Biochemist: The target is the regulatory protein ArsR from Pseudomonadota.

Its sequence is: MLADDMEKAADAASELLQSLGHRSRLLIMCHLIDGEKSVGQLAALLQTRESTVSQHLALLRKDRLVATRREGQTVFYSIASEPARQLVELLHGLFCPGVGQGR

The starting minibinder is: SSEEEIAEKDLKRFNKVADEFLEKQVKAYYEMKLSEPDVSEKKAEELAEEFRELLKEKFEKIYKQELEAVKNN

A model of the two together, with the target as the first chain:
């Protein structure tokens, strides 16, 4: 196994975890578990400004955690990483406002 | 060799990031479970340790999948 390959893998995995360590980005990923959403839909779900959501989505896209699909003038975001999806699904009950599972 | 030493250093750095993330999530999980009715501190600790092991398994899979992606490209 080449040291360069291990360095790239360690960097990529570390960036993934650091991205998901931010509460807003984790919440965005949680809301994408059940399907793609636009910036406006995510901003409404997080009760924040679209500009704030767009900044987080840009970071998630840079780390290849989300992908985009364009429909007319609207961009929809979806989870693009299966390892990230599985981790977010495990964490879902902690951070994602769900179907009234507690406070 | 020098390459092996560099690789071990990078894996240790990932493990440090993973451990920091893991402790944050396990603490939040423990506090959530402790707040549930009829959950003792002992039970919350047991549930938190089970959750910790599940998180560790996902972190290992994340690293392995990233390593496989790098090796295949």
């Amino acid at each position: 196994m080449l040291a360069d390959d291990m360095e790239k893998a360690a960097d990529a995995a570390s960036e993934l975890l650091q991205s998901l360590g931010h509460r807003s980005r984790l919440l965005i990923m949680c809301h994408l578990i059940d399907g793609e959403k636009s910036v406006g839909q995510l901003a409404a779900l997080l009760q924040t400004r679209e500009s704030t959501v767009s900044q987080h989505l840009a970071l998630l896209r840079k780390d290849r955690l989300v992908a985009t699909r364009r429909e007319g003038q609207t961009v929809f975001y979806s989870i693009a990483s299966e390892p990230a999806r599985q981790l977010v699904e495990l964490l879902h009950g902690l951070f994602c406002p769900g179907v009234g599972q507690g406070r | 060799s020098s390459e092996e030493e560099i690789a071990e250093k990078d894996l240790k750095r990932f493990n440090k990031v993973a451990d920091e993330f893991l402790e944050k999530q396990v603490k939040a999980y423990y506090e959530m479970k402790l707040s549930e009715p009829d959950v003792s501190e002992k039970k919350a600790e047991e549930l938190a340790e089970e959750f910790r092991e599940l998180l560790k398994e996902k972190f290992e899979k994340i690293y392995k999948q990233e390593l496989e992606a790098v090796k295949n490209n």

Structural biologist: All the structures and changes in binding we discuss are predicted, not measured.

Biochemist: Binder Leu55, in helix 2, rests against target Leu90. Is the Leu55Tyr mutant a poorer binder than the starting design?

Structural biologist: Yes, it is predicted to be a far poorer binder, so Leu55 stays. The mutant cannot be placed reliably on the target, which leaves its contacts unknown. Tyrosine's larger ring and polar hydroxyl may fit badly in a hydrophobic space that suits leucine.

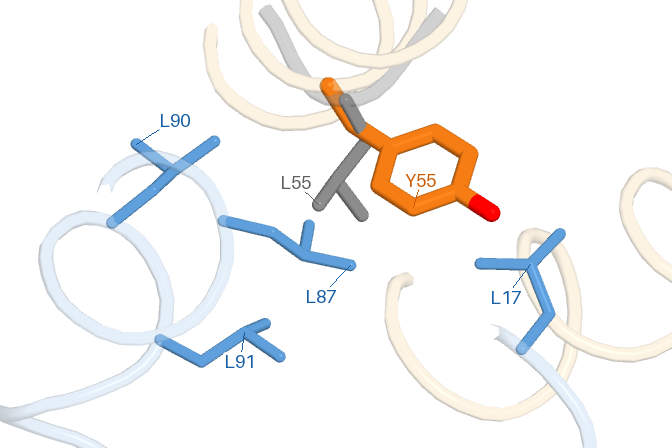
Leu55Tyr is overlaid on the starting pose, with the old side chain gray, the new one orange, and target Leu17, Leu87, Leu90 and Leu91 blue. Only one of the repeated predictions is pictured each time, with dashes for its possible hydrogen bonds; the discussion ignores those that don't recur across predictions.

Biochemist: Near the end of helix 2, binder Lys71 just grazes target Met1 and Asp5. Is Lys71His a gain-of-affinity mutation?

Structural biologist: No, predicted affinity is about the same, and Lys71 stays. The histidine hydrogen-bonds to target Asp5, while binder Asp10 loses contact with target Glu7. A hydrogen bond at the edge of an interface may add little, since water competes for both partners.

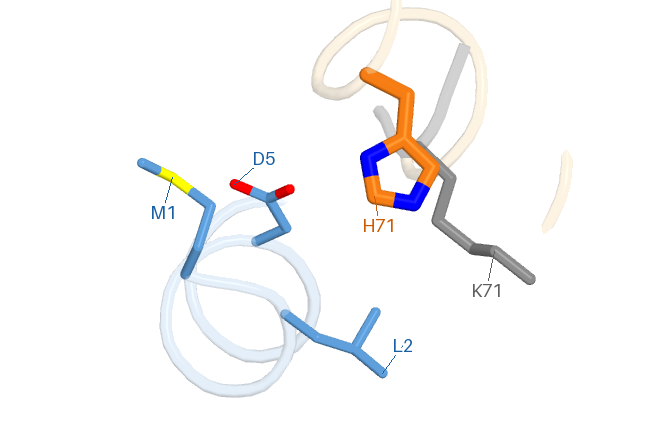
Lys71His is shown with target Met1, Leu2 and Asp5.

Biochemist: In helix 1, binder Asp10 lies against target Glu7, which is also negatively charged. In which direction does Asp10Ser shift affinity?

Structural biologist: Upward, and the predicted rise is large. Serine still touches target Glu7. Elsewhere, binder Lys58 gains contact with target Leu90, and binder Phe14 loses contact with target Ser14. The likely benefit is that a small, neutral side chain removes the repulsion while remaining polar. This mutant becomes the best design so far.

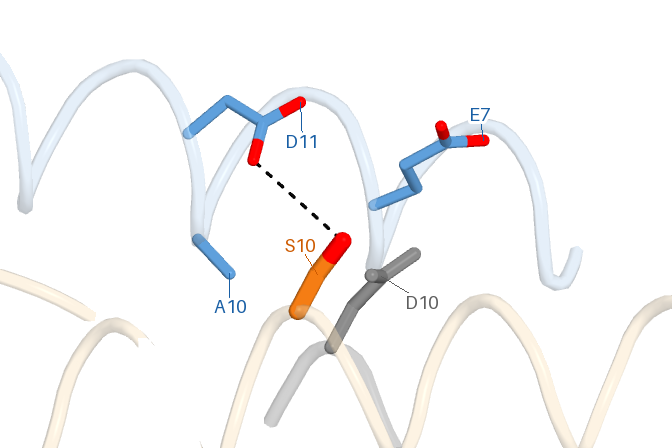
Asp10Ser is shown with target Glu7, Ala10 and Asp11.

Biochemist: Further along helix 1, binder Phe21 nestles among target Leu17, Leu20, Gly21, Leu87 and Leu91. If we make Phe21Val, do we lose affinity?

Structural biologist: Yes, computed affinity falls steeply, so we keep Phe21. Valine reaches only target Leu17. Although hydrophobic, it is probably too short to fill the leucine-lined hollow that the aromatic ring occupies.

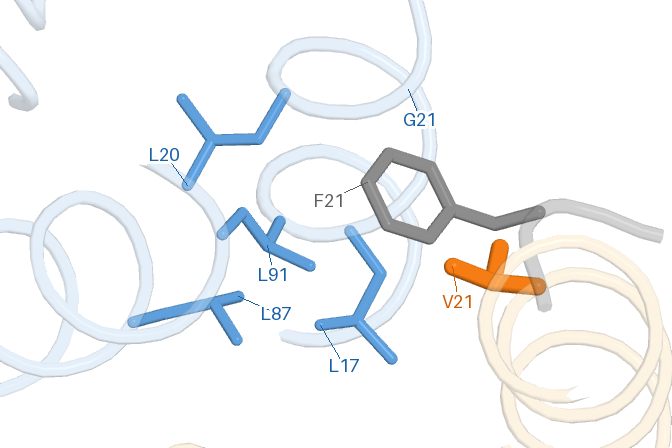
Phe21Val is shown with target Leu17, Leu20, Gly21, Leu87 and Leu91.

Biochemist: Binder Lys58, in helix 2, lies along target Gln86, Leu87 and Leu90. Is the Lys58Met mutant a poorer binder than the best design so far?

Structural biologist: No, it is predicted to be a better binder. Methionine touches the same residues, so the contacts alone do not explain the gain. Plausibly it preserves lysine's long, flexible shape without the cost of holding a charge beside leucines. Lys58Met is carried forward with Asp10Ser.

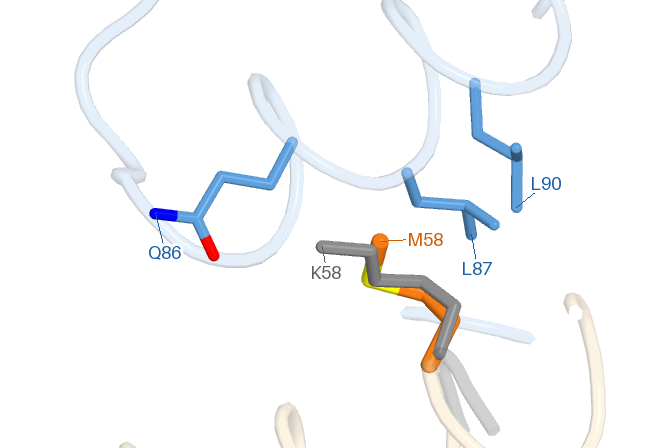
Lys58Met is shown with target Gln86, Leu87 and Leu90.

Biochemist: In the same helix, binder Gln65 touches target Pro83 and hydrogen-bonds to target Gln86. Is Gln65Met a gain-of-affinity mutation?

Structural biologist: Yes, modelled affinity improves. Methionine gives up the hydrogen bond but lies across target Glu82, Pro83 and Gln86, while binder Leu67 loses contact with target Met1. Broader packing against the proline ring and its neighbours' side-chain carbons probably outweighs those losses. The best design so far is now Asp10Ser + Lys58Met + Gln65Met.

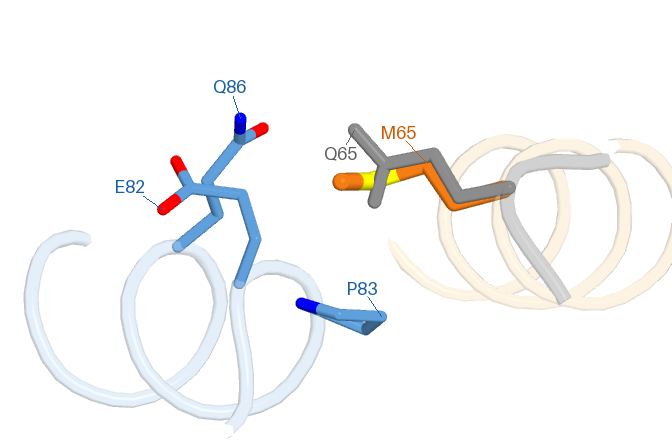
Gln65Met is shown with target Glu82, Pro83 and Gln86.

Biochemist: Binder Phe51, earlier in helix 2, sits against target Leu91 and Leu94. Which way does Phe51Leu move affinity?

Structural biologist: Neither way; predicted affinity is essentially unchanged. Leucine keeps the contact with target Leu94 but loses the one with Leu91. A smaller hydrophobic side chain appears sufficient here, though it offers no advantage, and Phe51 stays.

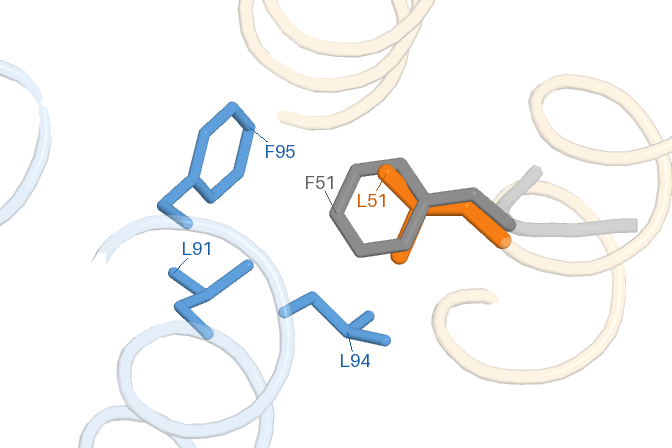
Phe51Leu is shown with target Leu91, Leu94 and Phe95.

Biochemist: Binder Tyr29 also meets target Leu94, from helix 1. Does Tyr29Leu cost us affinity?

Structural biologist: No, affinity is expected to hold at about the same level. Leucine still touches target Leu94, suggesting that this contact needs neither the aromatic ring nor its hydroxyl. With nothing gained, Tyr29 remains.

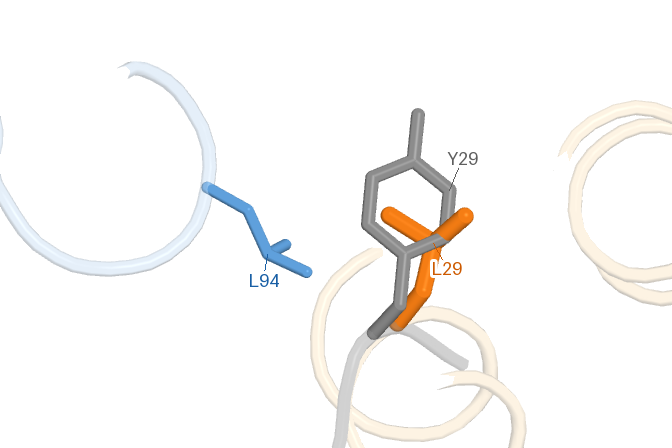
Tyr29Leu is shown with target Leu94.

Biochemist: Binder Ala18, in helix 1, makes only glancing contact with target Leu17. Is the Ala18Leu mutant a poorer binder than the best design so far?

Structural biologist: Yes, far poorer in the prediction, so Ala18 stays. Leucine still only skims target Leu17, and binder Ile62 loses contact with target Ala13. Those changes hardly account for so large a drop. Perhaps the extra bulk crowds the binder's own helices and disturbs the surface they present.

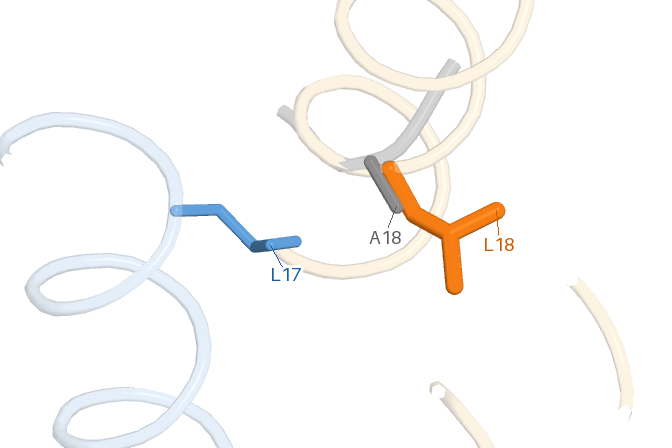
Ala18Leu is shown with target Leu17.

Biochemist: One helical turn back, binder Phe14 covers target Ala13 and Leu17. Is Phe14Gln a gain-of-affinity mutation?

Structural biologist: No, it greatly reduces predicted affinity, and we keep Phe14. Glutamine loses those contacts and touches target Ala10 instead. Its polar amide is probably a poor match for this nonpolar patch, where it would shed water without finding good hydrogen-bond partners.

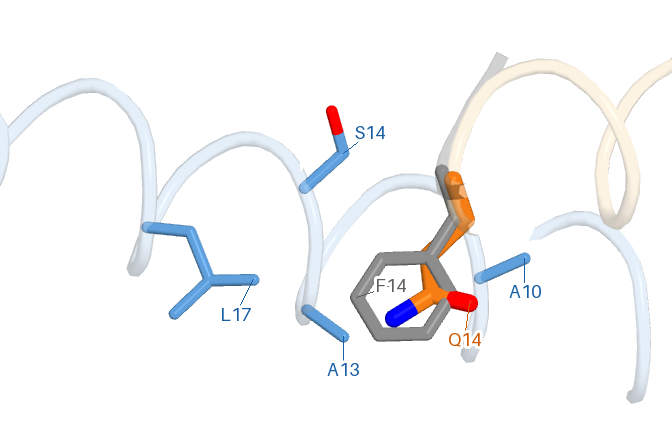
Phe14Gln is shown with target Ala10, Ala13, Ser14 and Leu17.

Biochemist: Binder Lys24, in helix 1, donates a hydrogen bond to the backbone of target Gly21. In which direction does Lys24Glu shift affinity?

Structural biologist: In neither; computed affinity stays about level. Glutamate cannot donate that bond and only brushes target Gly21. The bond therefore seems to contribute little, and even a reversed charge is tolerated. Lys24 is retained.

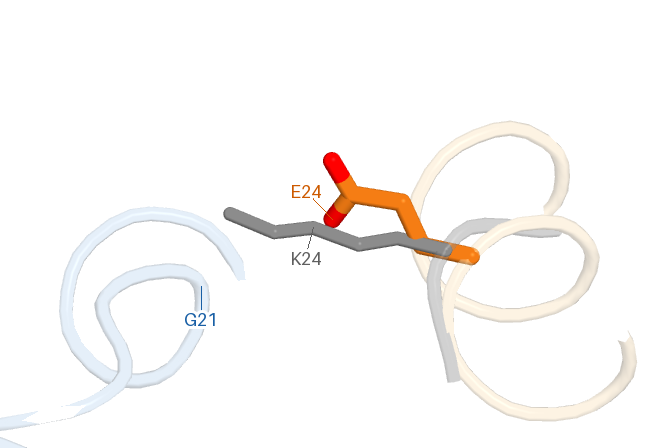
Lys24Glu is shown with target Gly21.

Biochemist: Binder Arg13, also in helix 1, forms a salt bridge with target Asp11. If we make Arg13Thr, do we lose affinity?

Structural biologist: No, predicted affinity is kept, though not improved, so Arg13 stays. Threonine loses the bridge and makes only faint contact with target Ser14. The attraction in that charge pair may be largely offset by the cost of displacing water and restraining a flexible side chain.

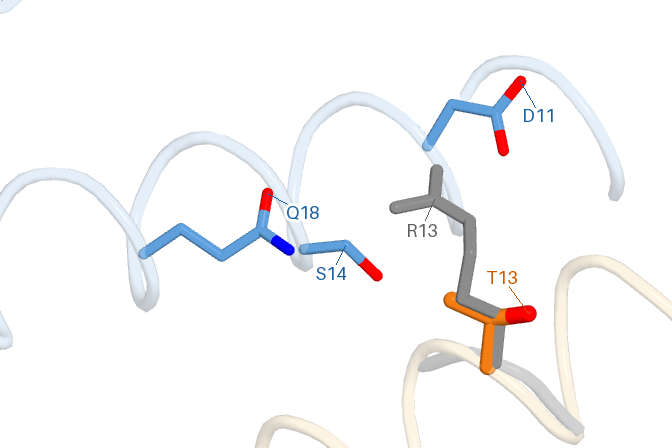
Arg13Thr is shown with target Asp11, Ser14 and Gln18.

Biochemist: Return to binder Phe14, on target Ala13 and Leu17. Is the Phe14Met mutant a poorer binder than the best design so far?

Structural biologist: No, it is modelled as a roughly equivalent binder. Methionine touches target Ala10 and Ala13, while binder Ile62 loses contact with that same Ala13. Both methionine and glutamine give up target Leu17, yet only glutamine fares badly, which suggests that hydrophobic character matters more here than the ring itself. Phe14 stays.

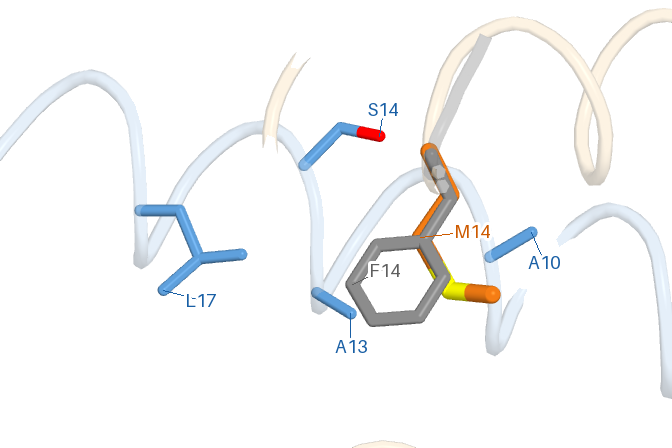
Phe14Met is shown with target Ala10, Ala13, Ser14 and Leu17.

Biochemist: Binder Lys56, in helix 2, has no consistent contact with the target. Is Lys56Arg a gain-of-affinity mutation?

Structural biologist: No, predicted affinity is effectively unchanged. Arginine finds no lasting partner either. Exchanging one positive side chain for another away from the interface presumably alters little that the target encounters, and Lys56 remains.

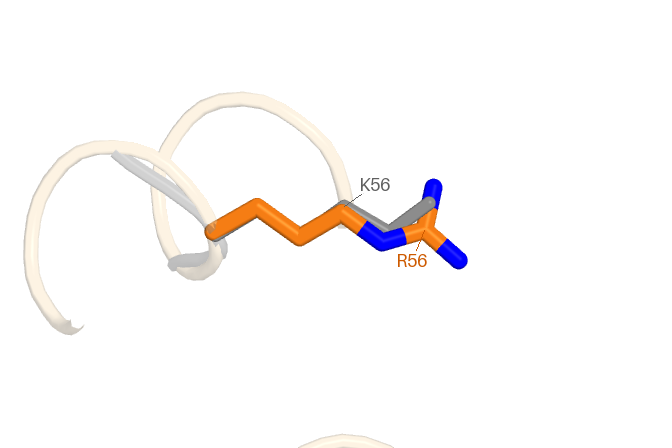
Lys56Arg is shown with no target residue near enough to draw.

Biochemist: Consider binder Arg13 again, with its salt bridge to target Asp11. Which way does Arg13Lys move affinity?

Structural biologist: Neither way, according to the prediction. Lysine keeps the charge but not the bridge, only grazing target Ser14 and Gln18, while binder Leu67 regains contact with target Met1. As with threonine, the bridge looks dispensable. The mutation is not carried forward.

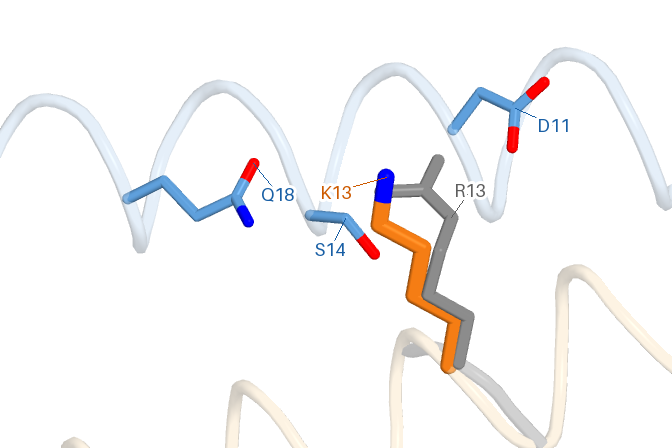
Arg13Lys is shown with target Asp11, Ser14 and Gln18.

Biochemist: Binder Tyr63, in helix 2, lies over target Ala9 and Ala10. If we make Tyr63Met, do we lose affinity?

Structural biologist: No, computed affinity is about the same. Methionine covers the same alanines, and binder Leu67 gains contact with target Met6. A flexible nonpolar chain apparently serves this patch as well as a ring does. Tyr63 stays.

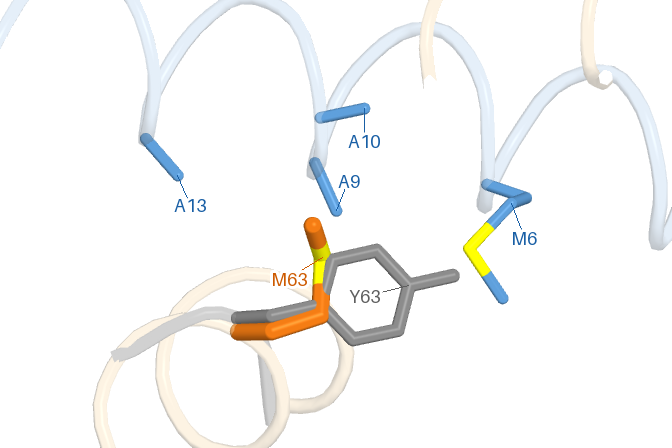
Tyr63Met is shown with target Met6, Ala9, Ala10 and Ala13.

Biochemist: Which design is best overall?

Structural biologist: Asp10Ser + Lys58Met + Gln65Met. It is predicted to bind far better than the starting design, and its interface is modelled with confidence.

Its sequence is: SSEEEIAEKSLKRFNKVADEFLEKQVKAYYEMKLSEPDVSEKKAEELAEEFRELLKEMFEKIYKMELEAVKNN

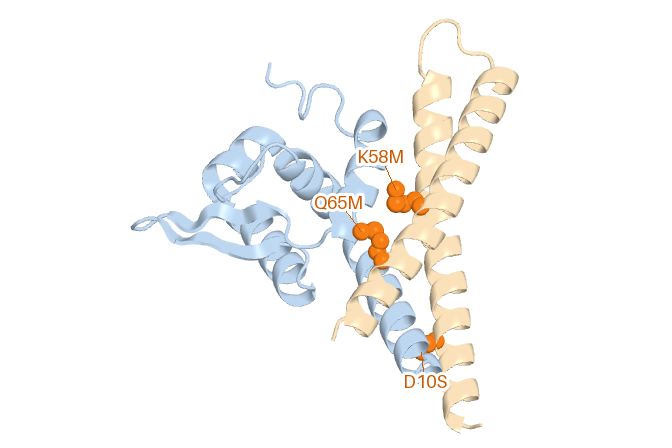
The whole final complex shows the target in pale blue and the binder in pale orange, with the side chains of Asp10Ser + Lys58Met + Gln65Met as orange spheres.

Biochemist: What does this target want from a binder?

Structural biologist: The predictions favor a hydrophobic face, spread over both binder helices, that covers the target's alanines at 9, 10 and 13 and its leucines at 17, 20, 87, 90, 91 and 94. On the binder, that means a large nonpolar residue such as phenylalanine at 21, phenylalanine or methionine at 14, and methionines at 58 and 65. At binder position 10 they favor neutral serine, which in the final model touches target Glu7 and hydrogen-bonds to target Asp11.

Other binder positions look more forgiving. Leucine serves at 29 or 51 and methionine at 63, each tried separately, while the polar contacts at 13, 24 and 71 make little predicted difference.

The predictions argue against a negative charge at binder position 10, a polar amide at 14 and a short side chain at 21. They also warn against adding bulk indiscriminately: binder Ala18 and Leu55 are strongly favored over the larger residues tried in their place.